# Nanobody design review: an OmpR/PhoB-type domain

The target is a bacterial OmpR/PhoB-type domain-containing protein.

Target sequence: MTKQEIKLLKYFVENEGRVIPRSELLEKIWGLPGHINTRAPDQFIRRLRKTFEPDPAQPKYFLTIRDAGYRFVSDTETS

Starting nanobody, numbered sequentially along the chain: EVQLVESGGGVVQPGGSLRLSCVASRISSSTPMLAWYRQTPGNQRDWLATILIFGIASYADSVKGRFTVSRDNAKNTVYLQMNSLRPEDTALYYCRDKRRNYWGQGTLVTVSS

Modelled complex:
């Protein structure tokens, strides 16, 4: 994994259960203004799913929350 | 055949410490996401901690600050260090490969009061 992918993974785990907006990911991980039109967060999430998900097409741990952002959970019932 | 084997369980007094091991003995590929669970009779398995690659870990609130998960990739082993044990920590402890959805057979921890 790249240095940037590791930074993203750590951020998700530190914020487990919280829905993280794409704008926040851009600022915290890429140091970019949160309104920048880029697919970088989405591409990195896809790479995380490929590494960790049993089926990346049906993610259980790295979830998309429509119109809100992304969420990491370690288990189906994690706090 | 079982590919995950837990060990290190036993009897310990309240306030004591115990370290569990989970060995992945038949892994042809990496195990990027492993988790520890525990179960008491008549209850569901409770998630305790997850460890990912590079030692990145997440913990349930009930064990945060008392339990630490770590890994030794050279040995294909994950550890659960349990400190400040309480009688309510008495349970059968399991490890799980979260990507392959494979469970070990468990190791018993008894905290006698």
């Amino acid at each position: 994994m790249t240095k940037q992918e590791i930074k993203l993974l750590k951020y998700f785990v530190e914020n487990e259960g919280r829905v993280i907006p794409r704008s926040e990911l851009l600022e915290k991980i890429w140091g970019l203004p949160g309104h920048i039109n880029t697919r970088a967060p989405d591409q990195f999430i896809r790479r995380l799913r490929k590494t960790f998900e049993p089926d990346p097409a049906q993610p259980k741990y790295f979830l998309t929350i429509r119109d809100a952002g992304y969420r990491f959970v370690s288990d189906t019932e994690t706090s | 055949e079982v590919q995950l084997v837990e060990s290190g369980g036993g009897v310990v007094q309240p306030g004591g410490s115990l370290r569990l091991s989970c060995v992945a003995s038949r892994i042809s590929s990496s195990t990027p996401m492993l988790a520890w669970y525990r179960q008491t009779p008549g209850n569901q398995r409770d998630w305790l901690a997850t460890i990912l690659i590079f030692g990145i870990a997440s913990y349930a609130d009930s064990v945060k600050g008392r339990f630490t998960v770590s890994r030794d990739n050279a040995k294909n082993t994950v550890y659960l260090q349990m400190n400040s044990l309480r009688p309510e920590d008495t349970a059968l402890y399991y490890c799980r490969d979260k990507r392959r959805n494979y469970w070990g057979q468990g190791t018993l921890v008894t905290v006698s009061s």

Every structure and outcome here comes from computational prediction, and none has been measured in an experiment.

## 1. S58Q and R99Y

The starting nanobody is the first template. Its S58, in CDR2, hydrogen-bonds to target E16, while R99, in CDR3, bonds to the target's K50 backbone and rests on F52. With S58Q and R99Y, the mutant ranks far worse and is set aside. No reliable pose emerges, so lost polar anchoring is only a possible explanation.

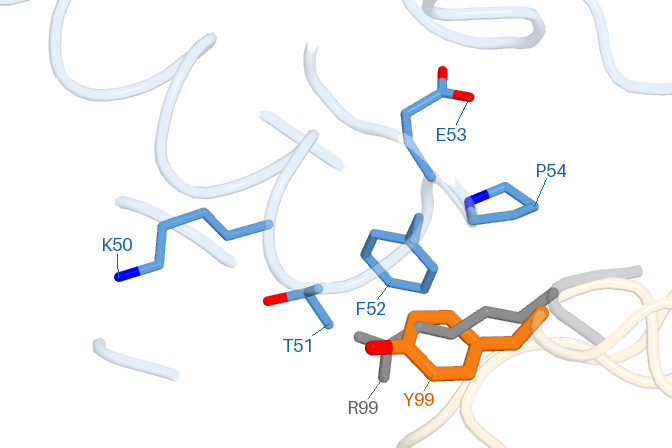
R99Y near target K50, T51, F52, E53 and P54, with the old side chain gray, the new one orange and target residues blue. Each close-up shows one of several predicted models, with close polar atoms joined by dashes; a bond that most other predictions lack is treated as absent in the text.

## 2. P32R, T50A, L52N and S58G

Binder P32 (CDR1) and L52 (CDR2) both lie against target F52, while T50 touches target S74 and S58 bonds to target E16. Replacing all four is a large predicted loss, and the template stays. The mutant cannot be placed with confidence; plausibly, charged and polar groups suit the target's phenyl ring poorly.

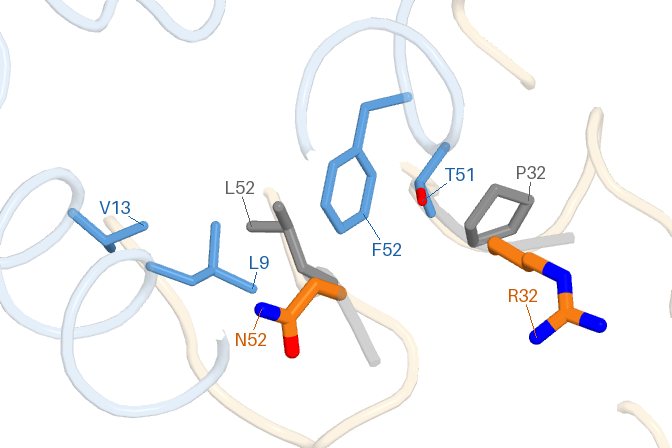
P32R and L52N laid onto the template's pose, beside target L9, V13, T51 and F52.

## 3. L52F and R99Y

Aromatic rings replace binder L52 and R99, which both touch target F52. The mutant ranks lower and is not kept. The phenylalanine reaches target L9, V13, F52 and F72, and the tyrosine meets target F52, E53 and P54 but lacks arginine's bond to the K50 backbone. Binder M33 and T50 lose contact with target F72 and S74, respectively, and binder R96 nears the like-charged target K60. These costs may outweigh the added packing.

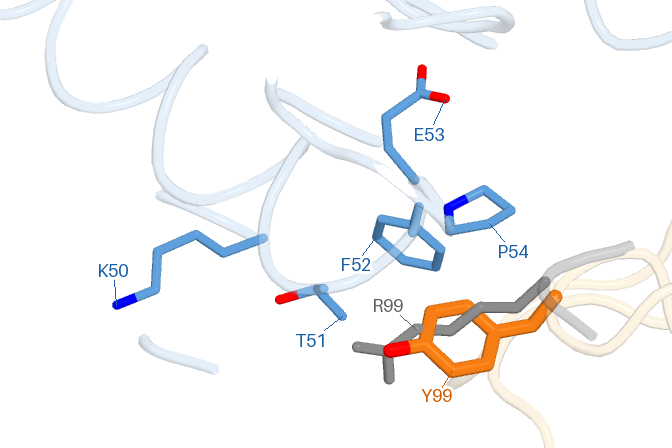
R99Y with target K50, T51, F52, E53 and P54.

## 4. S30P and F54Y

Binder S30, in CDR1, has no steady partner, and F54, in CDR2, sits against target M1 and I6. The mutant comes out ahead in the prediction and becomes the template. Y54 keeps that packing and adds a hydrogen bond to the M1 backbone, while binder R99 trades its bond to target K50 for contact with E53. The new hydroxyl is a likely contributor, though P30, still off the interface, might stiffen its loop.

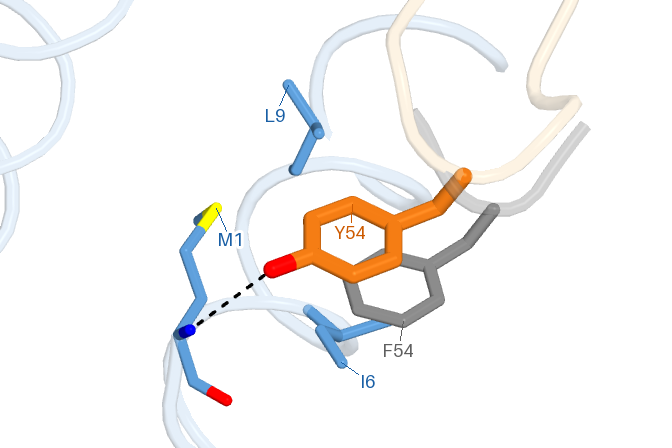
F54Y with target M1, I6 and L9.

## 5. P32L, I56M, S58E and K98L

Binder P32 touches target T51 and F52, I56 (CDR2) lies on the target's helical L9, K10 and V13, and S58 bonds to target E16. K98 (CDR3) bonds to target Y61 and the S74 backbone. Together these mutations are expected to hurt badly, and none is kept. No dependable pose results, but a glutamate beside target E16 could well be repelled.

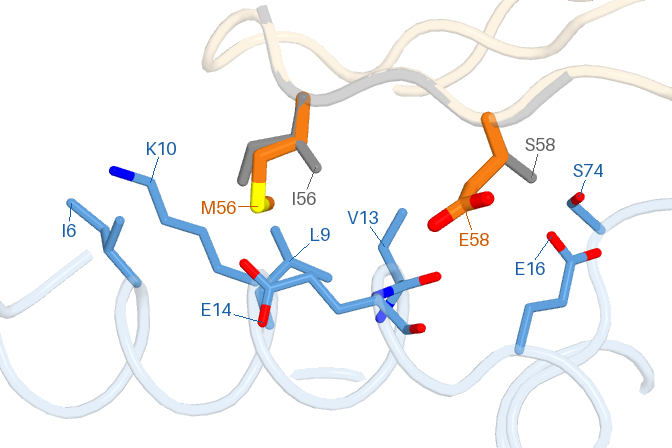
I56M and S58E laid onto the template's pose, among target I6, L9, K10, V13, E14, E16 and S74.

## 6. I53L and K98Q

Binder I53, in CDR2, contacts target F52. K98 lies along target Y61, bonds to it through its own main chain, and also bonds to the target's S74 backbone. This mutant ranks higher and takes over as template. Q98 retains the Y61 packing and the S74 bond, L53 only grazes target T51 and F52, and binder M33 and T50 leave S74. The contacts do not explain the gain.

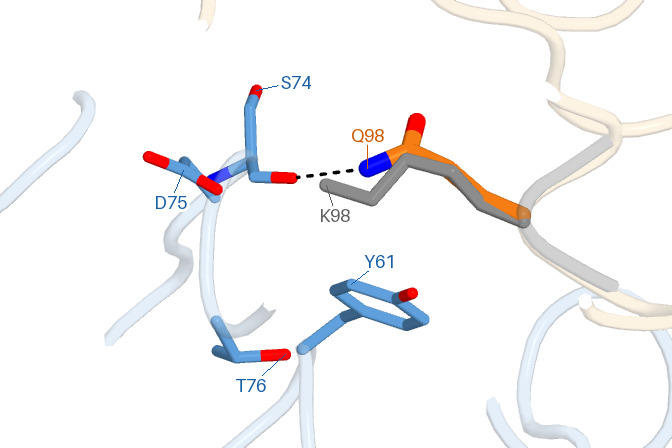
K98Q with target Y61, S74, D75 and T76.

## 7. L52A and Y54S

Two binder side chains shrink: L52, which touches target F52, and Y54, which covers target M1 and I6 and bonds to the M1 backbone. The predicted loss is large, so the template stands. The binder's placement becomes uncertain, probably because alanine and serine offer too little surface to these nonpolar residues.

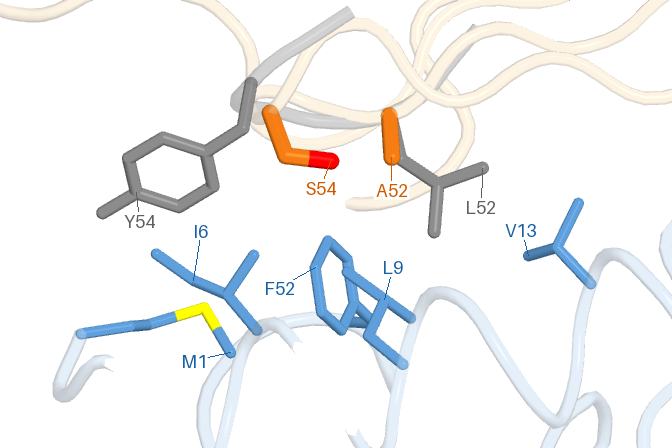
Y54S and L52A laid onto the template's pose, near target M1, I6, L9, V13 and F52.

## 8. M33W, L53F, Y54F and R99K

Binder M33 (CDR1) nestles against target F52, Y61 and F72, and L53 brushes target T51 and F52. Y54 bonds to the target backbone at M1, and R99 does so at T51 and E53. The mutant ranks far lower and is dropped. W33 adds target S74, F53 makes fuller contact, and K99 bonds to the target backbone at K50 and T51, but F54 loses the M1 bond. That loss, or crowding from the larger rings, may be responsible.

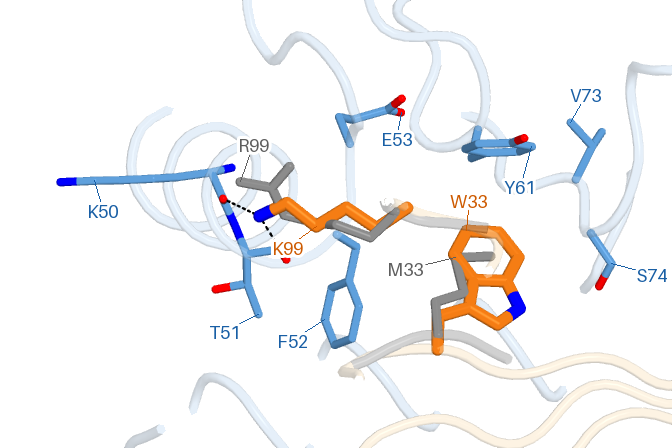
R99K and M33W with target K50, T51, F52, E53, Y61, V73 and S74.

## 9. L52R and N101V

Binder L52 leans on target F52, whereas N101, in CDR3, has no consistent contact. The pair of mutations comes out far behind in the prediction and is discarded. Without a trustworthy pose the cause is unclear, though burying arginine's charge among hydrophobic residues would probably be costly.

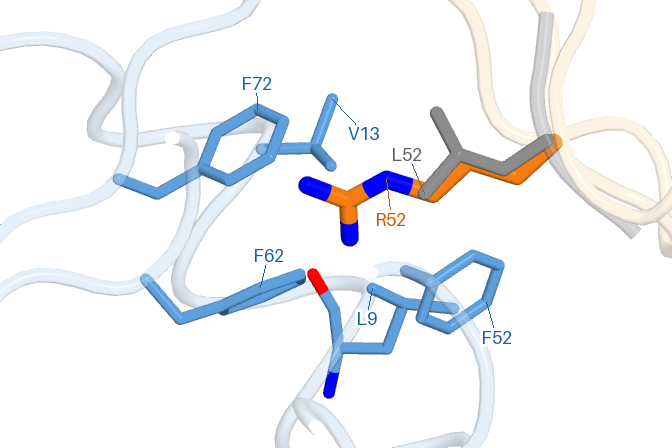
L52R laid onto the template's pose, facing target L9, V13, F52, F62 and F72.

## 10. G55D, S58T, R96Y and R99K

In CDR2, G55 has no steady partner and S58 bonds to target E16. In CDR3, R96 skims target Y61 and E77, and R99 bonds to the target backbone at T51 and E53. The combination is expected to help, and all four mutations enter the template.

T58 keeps the E16 bond and gains contact with target V13, as suits its extra methyl group. Y96 rests on and bonds to target E77, which framework Y37 now also engages. K99 bonds to the target backbone at K50, T51 and E53, and D55 stays off the interface. Any of these could contribute; R99K also appears in losing mutant 8, so it guarantees no gain.

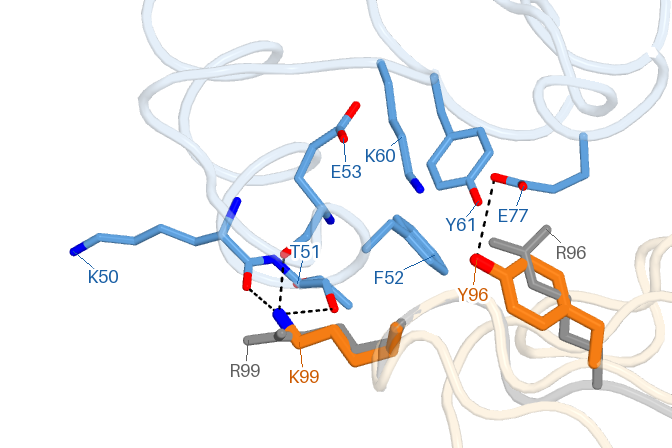
R99K and R96Y with target K50, T51, F52, E53, K60, Y61 and E77.

## 11. L53T, T58W, K99R and N101S

Binder L53 touches target F52, T58 meets target V13 and E16, and K99 holds the target backbone around T51. In this template, N101 touches target P54 and bonds to K60. Changing all four ranks far worse, and the template is retained. No convincing pose is found. Arginine at 99 serves in earlier templates, so suspicion falls more on the other mutations, especially the bulky W58.

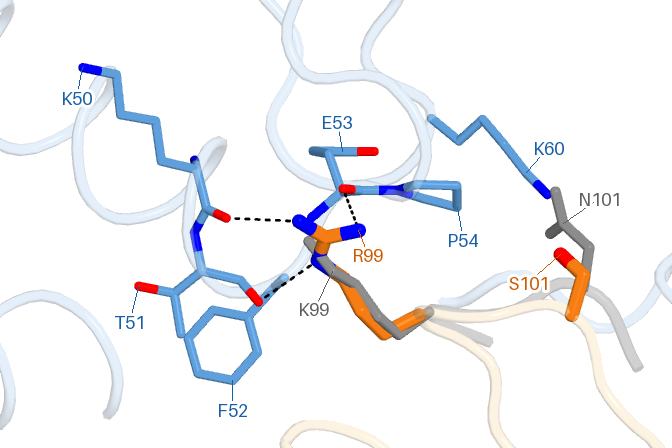
K99R and N101S with target K50, T51, F52, E53, P54 and K60.

## 12. Y54F and N101Q

Binder Y54, bonded to the target's M1 backbone, gives up its hydroxyl, and N101, which meets target P54 and K60, grows by a methylene. The result is a large predicted loss, and neither mutation is kept. The binder adopts a different pose, with F54 against target F52, Y61 and F62 and Q101 lacking a steady partner. The original hydrogen bonds may help set its orientation.

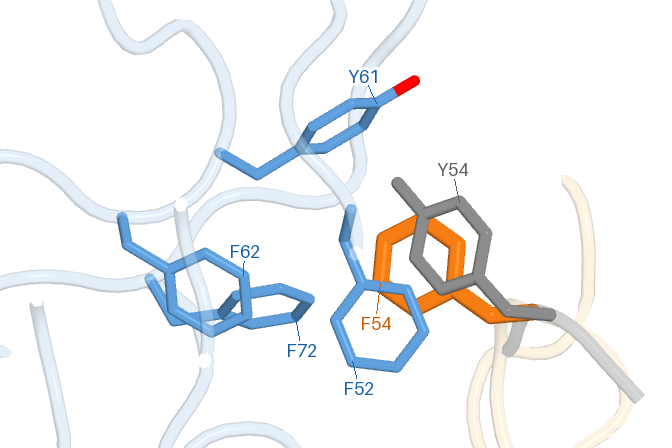
Y54F with the template laid onto the new pose, near target F52, Y61, F62 and F72.

## 13. I56T and Y96W

Binder I56 spans target L9, K10 and V13, and Y96 bonds to target E77. The mutant ranks much lower, leaving the template in place. T56 no longer reaches L9, and W96 only skims target Y61, T76 and E77. Framework Y37 loses packing with target D75 and its bond to E77, and R45 loses its bond to target T78. Poorer helix coverage and a looser hold on the target's tail could both matter.

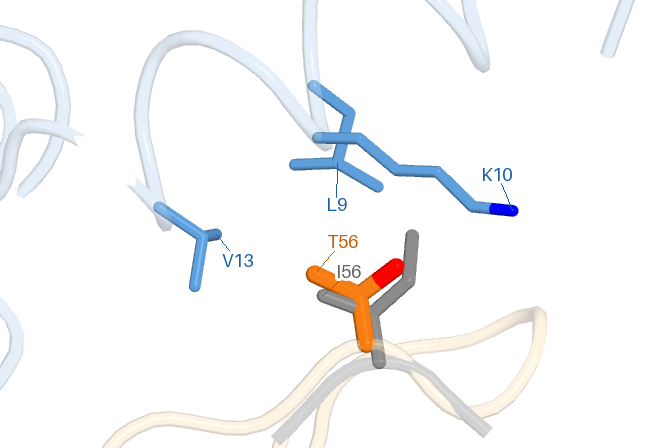
I56T with target L9, K10 and V13.

## 14. P32F, L52D, Y54E and K99I

Binder P32, L52 and K99 all touch target F52, with K99 also bonding to the nearby backbone, and Y54 covers target M1 and I6. These mutations are expected to hurt severely and are not adopted. The prediction settles on no reliable pose. Acids likely suit the hydrophobic surface poorly, and isoleucine's side chain cannot donate hydrogen bonds.

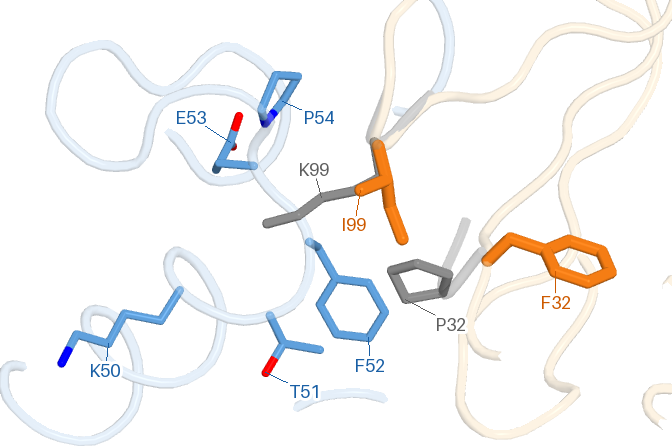
K99I and P32F laid onto the template's pose, beside target K50, T51, F52, E53 and P54.

## 15. P32V and L52V

Valine replaces binder P32, which touches target T51 and F52, and L52, which touches target F52 and F72. The mutant comes out far behind in the prediction, and the template holds. Both valines reach F52, but T51 and F72 are lost. New contacts form with target L9, Y61 and S74, while framework Y37 and R45 lose contacts with the tail. The shorter reach at 52 or a freer CDR1 may shift how the binder sits.

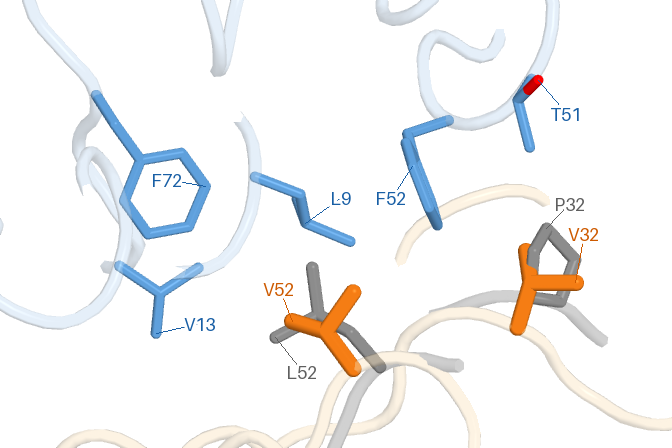
L52V and P32V with target L9, V13, T51, F52 and F72.

## 16. I56V and T58G

Binder I56 lies over target L9, K10 and V13, and T58 touches V13 and bonds to target E16. Trimming both ranks far worse, so neither mutation carries forward. The pose changes, putting V56 against target F52, Y61 and S74, with G58 just brushing target T51 and F52. The original pair probably helps keep CDR2 aligned on the helix.

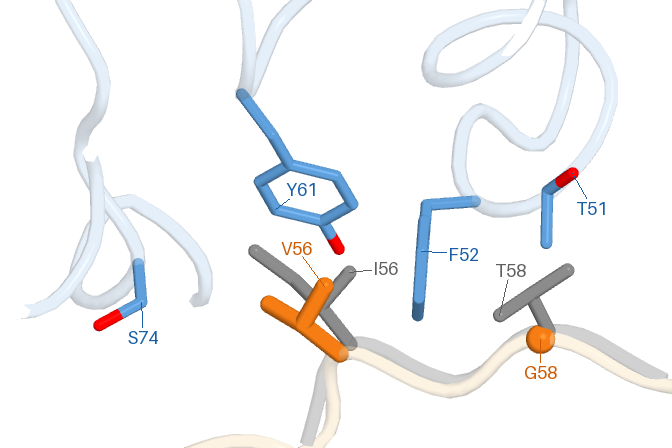
I56V and T58G with the template laid onto the new pose, near target T51, F52, Y61 and S74.

## The best design and what the target wants

Mutant 10 is the best overall, carrying S30P, I53L, F54Y, G55D, S58T, R96Y, K98Q and R99K. It ranks far better than the start, and its interface is predicted with confidence.

Final sequence: EVQLVESGGGVVQPGGSLRLSCVASRISSPTPMLAWYRQTPGNQRDWLATILLYDIATYADSVKGRFTVSRDNAKNTVYLQMNSLRPEDTALYYCYDQKRNYWGQGTLVTVSS

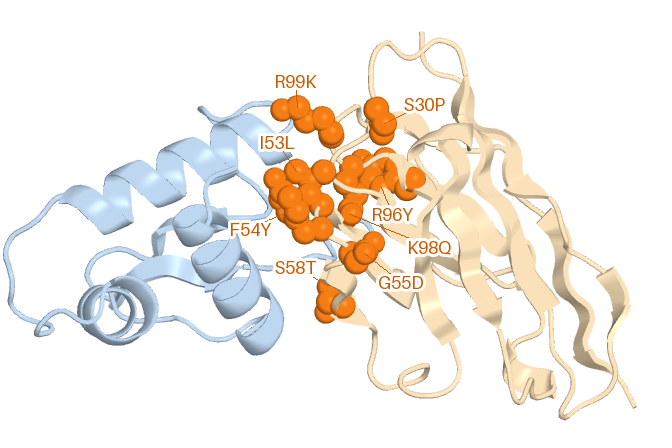
The whole final complex, with the target pale blue, the binder pale orange and side chains that differ from the start as orange spheres.

Every mutant combines mutations, so preferences at single positions are inferences. The predictions favor a nonpolar center of moderate size, with binder P32, M33, L52 and L53 around target F52, and M33 extending to target Y61 and F72. Every mutant that replaces P32 or L52 ranks lower. Alongside, they favor tyrosine at binder 54 for packing and bonding at target M1, isoleucine at 56 on the target helix, and a small hydroxyl side chain at 58 facing target E16.

In CDR3, the predictions favor hydrogen-bonding side chains: Y96 for target E77, Q98 for the target's S74 backbone, lysine or arginine at 99 for the target backbone from K50 to E53, and N101 for target K60. Framework Y37, Q44, R45, W47 and W103 hold the target's tail from S74 to S79 and are never varied. The predictions argue against charge in the nonpolar center, smaller side chains at 52, 54 or 56, large ones at 58, and extra bulk that comes at the cost of a hydrogen bond.